# Minibinder mutants against bacterial tRNA(adenine(34)) deaminase

Our target is tRNA(adenine(34)) deaminase from bacteria, shown here as a sequence that may be one domain of it.

Target sequence: MTNDIYFMTLAIEEAKKAAQLGEVPIGAIITKDDEVIARAHNLRETLQQPTAHAEHIAIERAAKVLGSWRLEGCTLYVP

Starting binder sequence: LNIKRGNFSPKDMQQAFEAIDLFKSGSVEELIELLKQVESPEVIEMIAMRFLDVRNLSDEERKEVVKKAKELIAERLNQ

The predicted pose of the binder on its target:
Amino acid sequence: MTNDIYFMTLAIEEAKKAAQLGEVPIGAIITKDDEVIARAHNLRETLQQPTAHAEHIAIERAAKVLGSWRLEGCTLYVP
Amino acid sequence: LNIKRGNFSPKDMQQAFEAIDLFKSGSVEELIELLKQVESPEVIEMIAMRFLDVRNLSDEERKEVVKKAKELIAERLNQ
Repeated sequence: MTNDIYFMTLAIEEAKKAAQLGEVPIGAIITKDDEVIARAHNLRETLQQPTAHAEHIAIERAAKVLGSWRLEGCTLYVP
Repeated sequence: LNIKRGNFSPKDMQQAFEAIDLFKSGSVEELIELLKQVESPEVIEMIAMRFLDVRNLSDEERKEVVKKAKELIAERLNQ
């Protein structure tokens, strides 16, 4: 079993949070060096923001954590 | 940035969502009964792994979950 299956499962957990909010059930996890550095779920309807998709939010959060937009060595998991 | 996308059917996602409800307080018996209904071996593995990660199970309970998950996965792969 690889870490990818585990991280994909975490992304599904985020998707469930979106579903519970009445959002499209999309979640996202970003890892670096086998560690979760960002997680997010769809918030477009909740925030009334067209860019509040799980992937976009997760990328922005990861960039803040790393202090860089480049995201070198990162992996994004989306169910 | 590396991107890994799942290929999960709506049924896979629904079954995963049901399993997540068990992660905090569901019994090992409840988890196993849900796993018996899951058709995708990947979803079975994801559910079992996450349950084992978040729950403080006895050694015997852990062995039971692992054994049953492996049996179910093998059965699905023989179909």

Every structure and every binding outcome in this talk is computed; none is measured.

## R50N

We begin on helix 3 of the binder, at Arg50. This side chain lies against Thr9 of the target, hydrogen-bonds to the target's Tyr6 and forms a salt bridge with its Glu13. The mutation puts Asn there, which is shorter and carries no charge.

It is the R50N variant whose binding to the target is assessed here, and that binding is predicted to be weaker than that of the running best. The running best therefore stays the starting design. In the model, Asn50 touches only Thr9, now with a hydrogen bond. A likely reason is that the small neutral side chain covers less of this patch than Arg does.

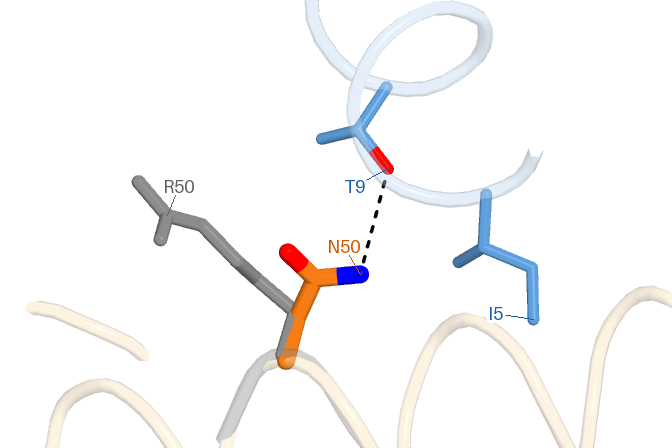
Close-up of R50N, with the old side chain in gray, the new one in orange and target residues Ile5 and Thr9 in blue. Dashes in these pictures mark polar contacts in a single prediction; the description keeps to bonds found in a majority of the models.

## R5F

Next we move to strand 1, the binder's edge strand. Arg5 makes one contact, a salt bridge with Glu55 of the target. Phe replaces that positive charge with an aromatic ring.

Engineered into the running best, the R5F mutation is predicted to loosen binding to the target. The starting design is still the one to beat. Phe5 turns up against the target's Val78, so it does find an apolar partner, but Glu55 loses its charged one. The lost charge pair probably costs more than the new contact returns.

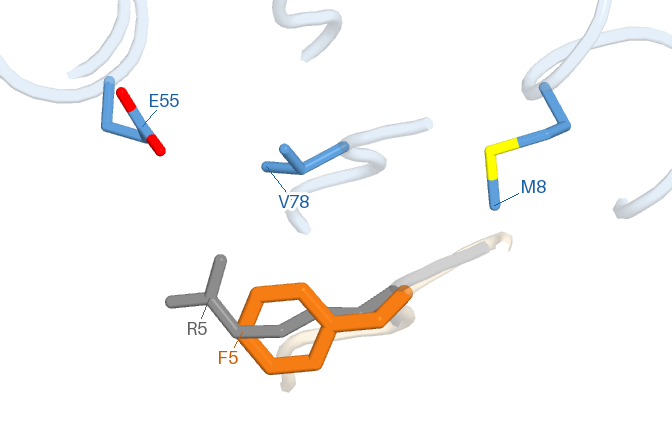
Close-up of R5F, with target residues Met8, Glu55 and Val78.

## I20V

Helix 1 of the binder carries Ile20, which rests on Ile12, Glu13 and Lys16 of the target. Val is the same kind of side chain, only smaller.

For the I20V variant, the predicted strength of binding shrinks, and the mutation is not kept. Val20 still meets Glu13 and Lys16 but no longer reaches Ile12. Nearby, the binder's Ala16 comes into contact with Ile12, which doesn't appear to make up the difference. The smaller apolar surface of Val is a reasonable explanation.

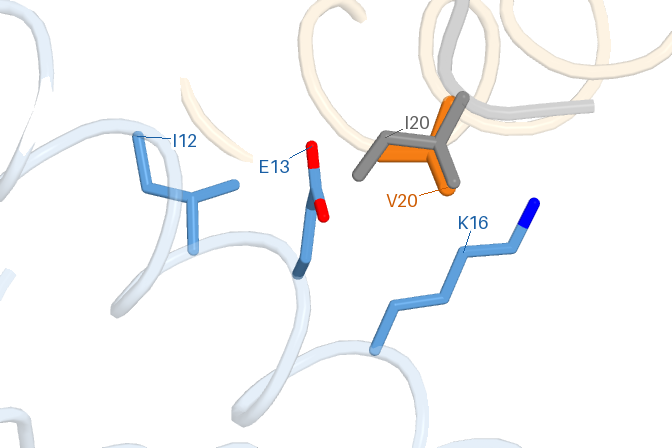
Close-up of I20V, with target residues Ile12, Glu13 and Lys16.

## L1V/R50K

Now two mutations at once. Leu1, in the loop at the start of the binder, sits among Ile59, Leu71, Cys74 and Leu76 of the target, and it becomes the smaller Val. Arg50, with its Tyr6, Thr9 and Glu13 contacts, becomes Lys, which keeps the positive charge.

Probably, L1V/R50K leaves the binder binding the target less tightly, so the starting design remains the running best. Val1 holds on to Leu71 and Cys74 but gives up Ile59 and Leu76. Lys50 keeps Thr9 and the salt bridge with Glu13, and loses the hydrogen bond to Tyr6. Val's smaller size may well contribute, but this mutant can't separate the two changes.

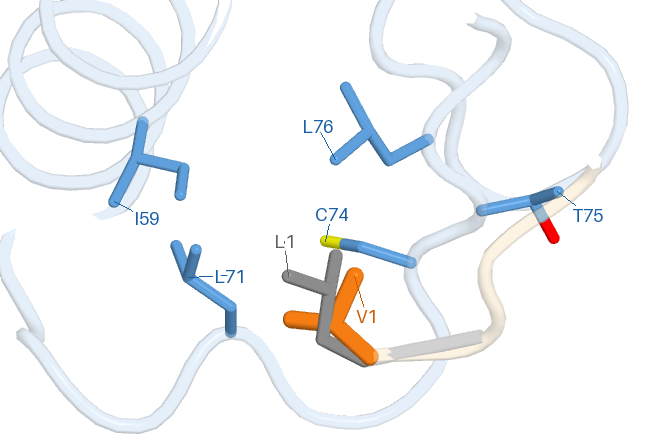
Close-up of L1V, with target residues Ile59, Leu71, Cys74, Thr75 and Leu76.

## F17Y

Back to helix 1, and to Phe17. Its ring touches four target residues: Ile12, Ala15, Lys16 and Pro25. Tyr keeps the ring and adds a hydroxyl group.

It is the F17Y variant whose binding to the target is assessed here, and that binding is predicted to be far weaker than that of the running best, which stays in place. The model doesn't settle on a reliable arrangement for this complex, so there are no new contacts to interpret. One possibility is that the added polar group is poorly tolerated in a mostly apolar setting.

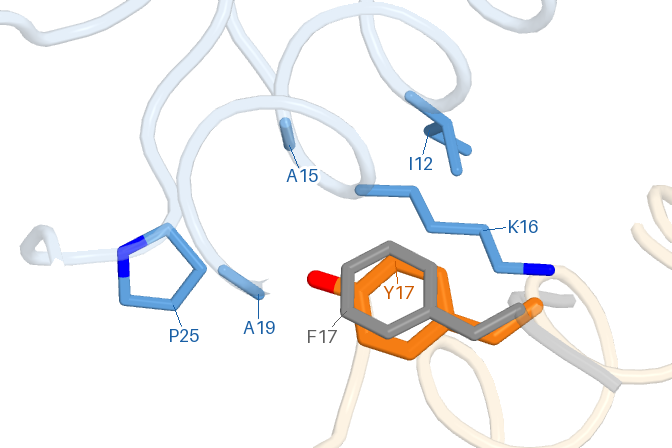
Close-up of F17Y, with target residues Ile12, Ala15, Lys16, Ala19 and Pro25.

## G6W/F17Y

The same Tyr comes back, this time with a partner. Gly6 follows strand 1 and has no side chain to offer; it pairs with the target's Val78 through the backbone. Here it becomes Trp, while Phe17 again becomes Tyr.

Engineered into the running best, the G6W/F17Y pair is predicted to loosen binding to the target by a large margin. The starting design stands. Yet this model looks well connected. Trp6 reaches Ile5 and Met8 and keeps the backbone pairing, and Tyr17 keeps all four of Phe17's neighbors and adds a hydrogen bond to the backbone of Pro25. These contacts don't explain the drop. F17Y alone is also predicted to be far weaker, so what Trp6 contributes remains open.

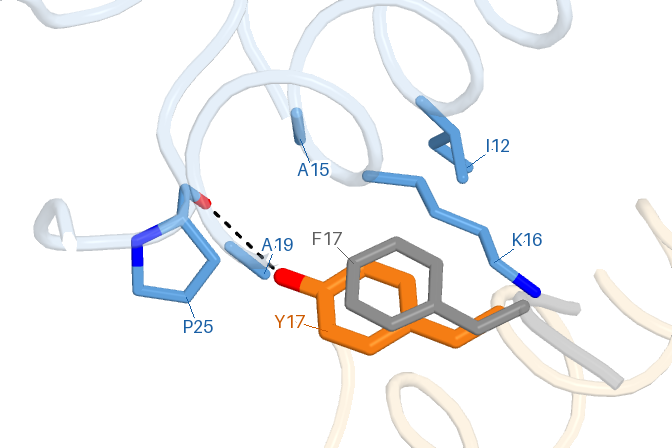
Close-up of F17Y in the G6W/F17Y mutant, with target residues Ile12, Ala15, Lys16, Ala19 and Pro25.

## F8Y/A16L

Another pair. Phe8, in the loop before helix 1, touches Met8, Ile12 and Pro79 of the target and becomes Tyr. Ala16, on helix 1, only grazes the target's Ile12 and becomes the larger Leu.

For the F8Y/A16L variant, the predicted strength of binding grows. Both mutations are carried forward, and this mutant is the new running best. Tyr8 keeps the three contacts Phe8 had, and Leu16 now sits firmly against Ile12. The extra apolar bulk at position 16 is a plausible source of the gain, although the two changes arrive together and neither can claim it outright.

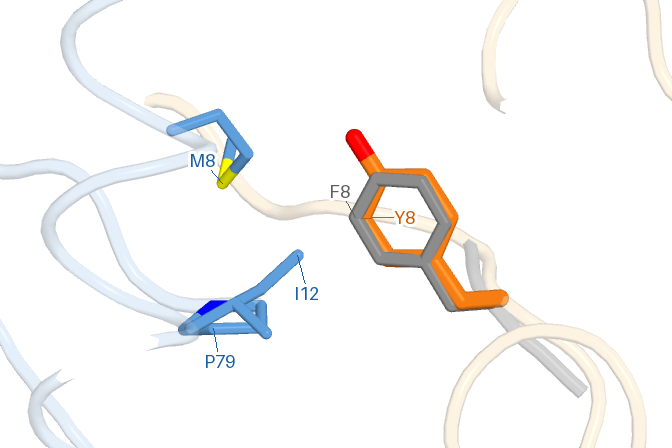
Close-up of F8Y, with target residues Met8, Ile12 and Pro79.

## L1M

With Tyr8 and Leu16 in place, we return to the first residue. Leu1 now touches Ile59, Leu71, Cys74, Thr75 and Leu76 of the target. Met is also apolar, but longer and more flexible.

Probably, L1M leaves the binder binding the target about as tightly as before. With no gain, the mutation is not adopted. Met1 keeps Ile59, Cys74 and Leu76 and lets go of Leu71 and Thr75. It seems that another sizeable apolar side chain can do much the same job here.

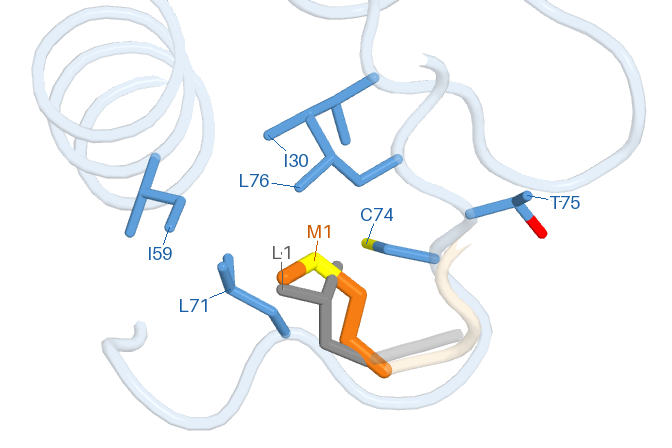
Close-up of L1M, with target residues Ile30, Ile59, Leu71, Cys74, Thr75 and Leu76.

## G6Y/I20Y

Two Tyr residues go in together. One replaces Gly6, with its backbone pairing to Val78 of the target. The other replaces Ile20, which lies on the target's Ile12, Glu13 and Lys16.

It is the G6Y/I20Y variant whose binding to the target is assessed here, and that binding is predicted to be far weaker than that of the running best. F8Y/A16L holds its place. The binder's new Tyr6 reaches Met8 and preserves the backbone pairing. Tyr20 keeps Glu13 and Lys16 but not Ile12. Elsewhere, the binder's Arg50 ends up near the target's Arg39, and those like charges should repel. That may be part of the penalty, but the contacts don't say which Tyr is to blame.

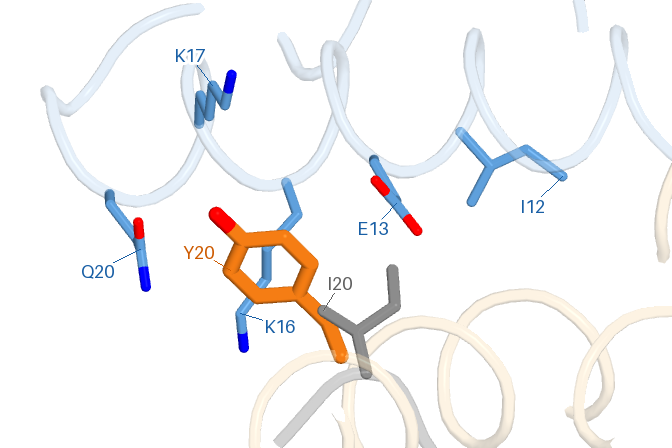
Close-up of I20Y, with target residues Ile12, Glu13, Lys16, Lys17 and Gln20.

## L16V/R50Y

Leu16, which rests on the target's Ile12, becomes the smaller Val. Arg50 becomes Tyr. In the running best, Arg50 touches Thr9, Leu10 and Glu13 of the target, with a hydrogen bond to Tyr6 and the salt bridge to Glu13.

Engineered into the running best, the L16V/R50Y pair is predicted to loosen binding to the target substantially, and neither mutation is kept. Val16 still meets Ile12. Tyr50 touches Tyr6, Thr9 and Leu10 and hydrogen-bonds to Glu13, so the charge pair is gone but much of the contact survives. The binder's Asp53 also loses its hydrogen bond to Tyr6. None of this clearly accounts for so large a drop.

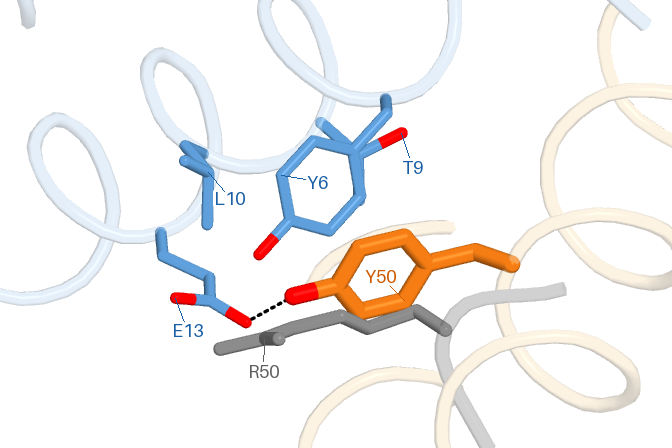
Close-up of R50Y, with target residues Tyr6, Thr9, Leu10 and Glu13.

## M13Q/F17L

Both changes fall on helix 1. Met13 touches the target's Ile12 and becomes the polar Gln. Phe17, among Ile12, Ala15, Lys16 and Pro25, becomes Leu, which is apolar but has no ring.

For the M13Q/F17L variant, the predicted strength of binding shrinks sharply, and F8Y/A16L remains the running best. The model gives no dependable placement for either new side chain. Gln brings polarity to an apolar contact and Leu removes an aromatic ring; either could hurt, and this mutant doesn't tell them apart.

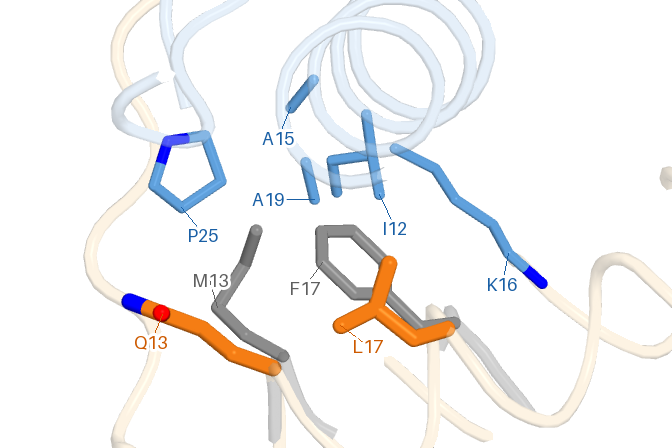
Close-up of M13Q and F17L, with target residues Ile12, Ala15, Lys16, Ala19 and Pro25.

## L1F

Position 1 again, where Leu1 touches Ile59, Leu71, Cys74, Thr75 and Leu76 of the target. This time it becomes Phe, which is bulkier and aromatic.

Probably, L1F leaves the binder binding the target about as tightly as the running best does, and Leu1 stays. Phe1 retains every one of those neighbors except Thr75. The likely reading is that this patch accepts a large apolar side chain, with or without a ring.

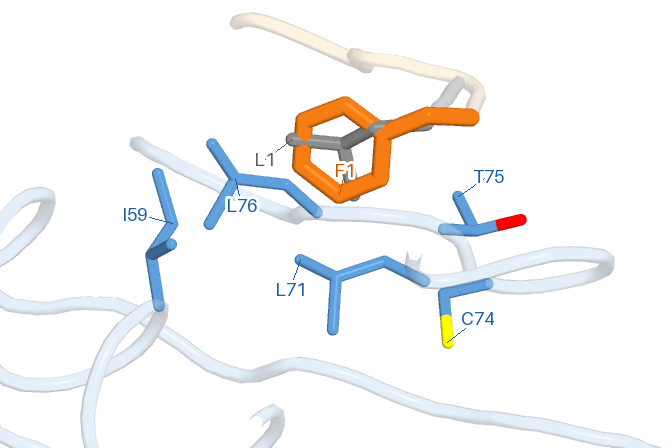
Close-up of L1F, with target residues Ile59, Leu71, Cys74, Thr75 and Leu76.

## K4P/R50T

Lys4 is one of the busiest residues on strand 1. It touches Asp4, Thr75 and Tyr77 of the target, forms a salt bridge with Asp4, and pairs through its backbone with Leu76 and Val78. It becomes Pro. Arg50, with its contacts as before, becomes the small, neutral Thr.

It is the K4P/R50T variant whose binding to the target is assessed here, and that binding is predicted to be far weaker than that of the running best, which carries on unchanged. The model offers no trustworthy position for either residue. Pro has no backbone N-H to give and no positive charge, so it is poorly suited to Lys4's role. Thr50 may add to the loss.

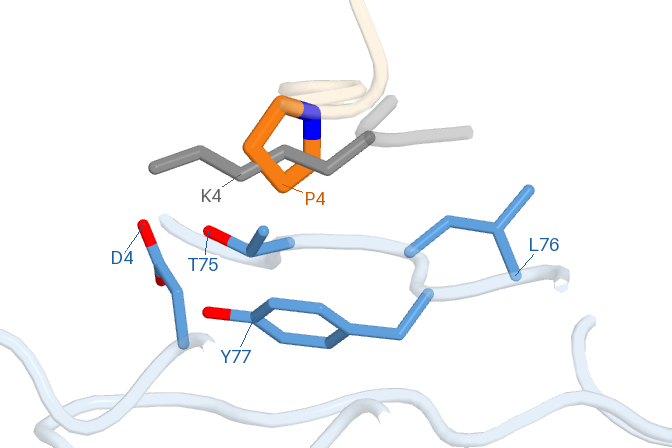
Close-up of K4P, with target residues Asp4, Thr75, Leu76 and Tyr77.

## N2V

Asn2, also on strand 1, pairs through its backbone with the target's Cys74 and Leu76, and its side chain lies on Thr75. Val swaps a polar side chain for an apolar one.

Engineered into the running best, the N2V mutation is predicted to preserve binding to the target, roughly at its present level. Asn2 is retained. Val2 makes exactly the same set of contacts. Since the backbone does most of the work here, the nature of the side chain may matter rather little.

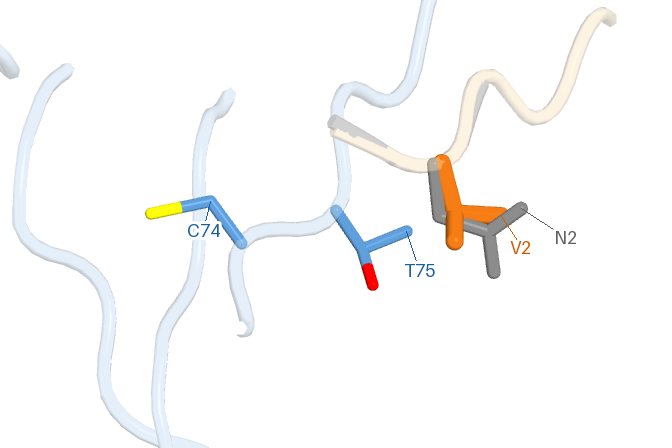
Close-up of N2V, with target residues Cys74 and Thr75.

## R50Q

Here Arg50 changes alone, in the background of Tyr8 and Leu16. It gives up its charge for Gln, which is neutral but longer than Asn. At stake are the hydrogen bond to the target's Tyr6, the salt bridge to Glu13, and the contacts with Thr9 and Leu10.

For the R50Q variant, the predicted strength of binding persists, more or less unchanged, and Arg50 stays. Gln50 touches only Thr9. Several neighbors shift: the binder's Phe23 now reaches Thr9, while Tyr8 and Met13 leave Ile12. The contact list alone would suggest a loss, so it doesn't explain this result. It does suggest that the salt bridge to Glu13 is not indispensable in this background.

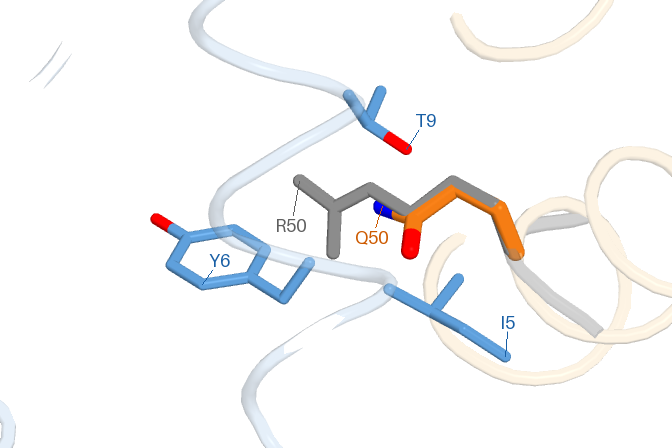
Close-up of R50Q, with target residues Ile5, Tyr6 and Thr9.

## N2K/R50W

Two changes at familiar positions. Asn2, with its backbone pairing to Cys74 and Leu76 and its contact with Thr75, becomes Lys. Arg50, with its Tyr6, Thr9, Leu10 and Glu13 contacts, becomes Trp, the largest aromatic side chain.

Probably, N2K/R50W leaves the binder binding the target more tightly. Both mutations join F8Y/A16L in the new running best. Lys2 repeats the contacts of Asn2. Trp50 gives up the salt bridge and the hydrogen bond, and spreads over Met1, Thr9, Ile12 and Glu13 of the target. The broad apolar surface of Trp may be what helps, though Lys2 can't be ruled out as a contributor.

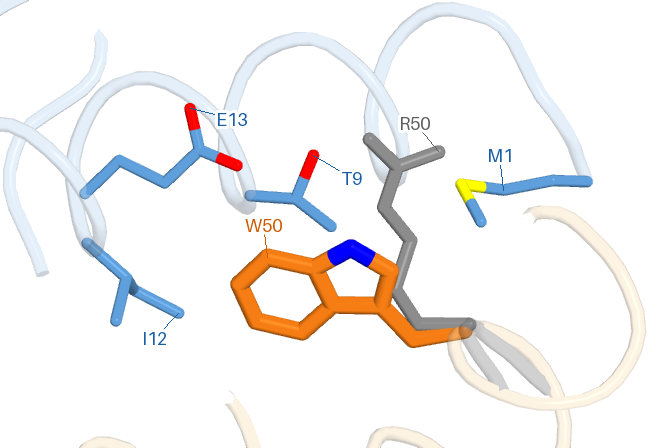
Close-up of R50W, with target residues Met1, Thr9, Ile12 and Glu13.

## N7Q/F17T

Asn7, in the loop after strand 1, just brushes the target's Pro79, and it becomes Gln. Phe17, now in contact with Ile12, Ala15, Lys16, Ala19 and Pro25, becomes Thr, which is small and polar.

It is the N7Q/F17T variant whose binding to the target is assessed here, and that binding is predicted to be far weaker than that of the running best. Neither mutation goes forward. Gln7 makes no lasting contact, and Thr17 has only a faint touch on Ile12 and Lys16. Replacing a large ring with a small polar side chain is the likelier cause, although the mutations are not tested apart.

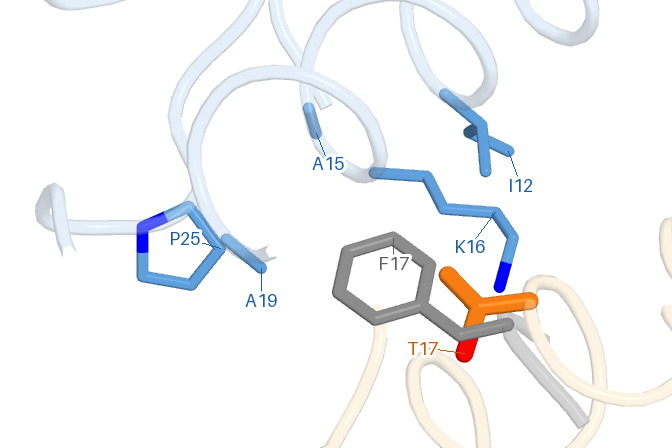
Close-up of F17T, with target residues Ile12, Ala15, Lys16, Ala19 and Pro25.

## L16F

Leu16 sits on helix 1 and lies against the target's Ile12. Phe keeps the position apolar and makes it larger and aromatic.

Engineered into the running best, the L16F mutation is predicted to tighten binding to the target, and it is carried forward. Phe16 has the same partner, Ile12. Around it, the binder's Met13 regains Ile12 and Met49 reaches the target's Met1, while Tyr8 leaves Ile12. More apolar surface next to Ile12 is the simplest explanation.

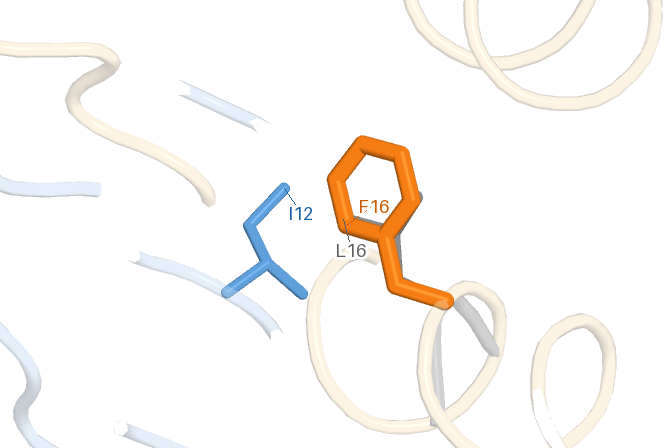
Close-up of L16F, with target residue Ile12.

## The overall best design

The overall best is this last mutant. Relative to the start it carries N2K, F8Y, A16F and R50W, and its binding is predicted to be far stronger than that of the starting design.

Final binder sequence: LKIKRGNYSPKDMQQFFEAIDLFKSGSVEELIELLKQVESPEVIEMIAMWFLDVRNLSDEERKEVVKKAKELIAERLNQ

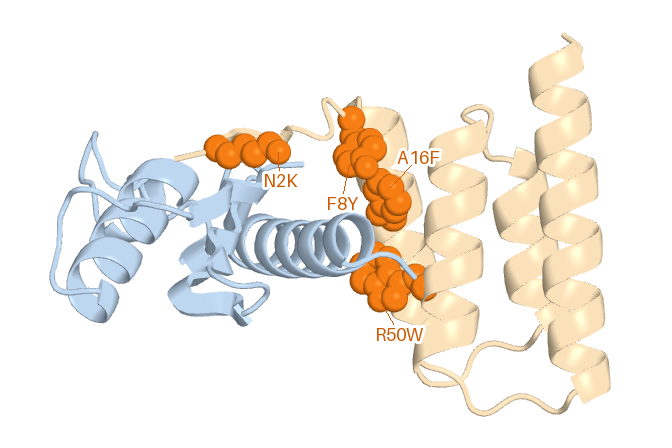
The whole final complex, with the target in pale blue, the binder in pale orange and the side chains that differ from the start as orange spheres.

## What this target wants from a binder

The predictions favor a binder that joins the target's edge strand and lays apolar side chains over its first helix, around Ile12.

Phe17 is the most sensitive position we see. Tyr alone is predicted to be far worse, and Leu and Thr, each tested with a partner, fare no better. The advice is to keep Phe. At position 16, a larger apolar side chain is favored, with Phe ahead of Leu. Ile20 looks better than Val, and Tyr there appears only in a poor pair.

Position 50 is subtler. Trp is favored, though it arrives with N2K. Asn is worse in the starting design, while Gln holds level in a later one, so background matters and a charge is not strictly required.

On the strand, Arg5 is worth keeping opposite Glu55. Lys4 has both charge and backbone pairing to offer, and Pro is a poor candidate there, even though it was tried only alongside R50T. Position 2 tolerates Val, and Lys sits in the best design. Position 1 accepts Leu, Met or Phe; Val is doubtful.

What to avoid, then, is polarity or lost bulk at Phe17, and a lost charge at Arg5. Large aromatics at Gly6 occur only in mutants that do badly, always with a partner, so caution there is sensible but unproven.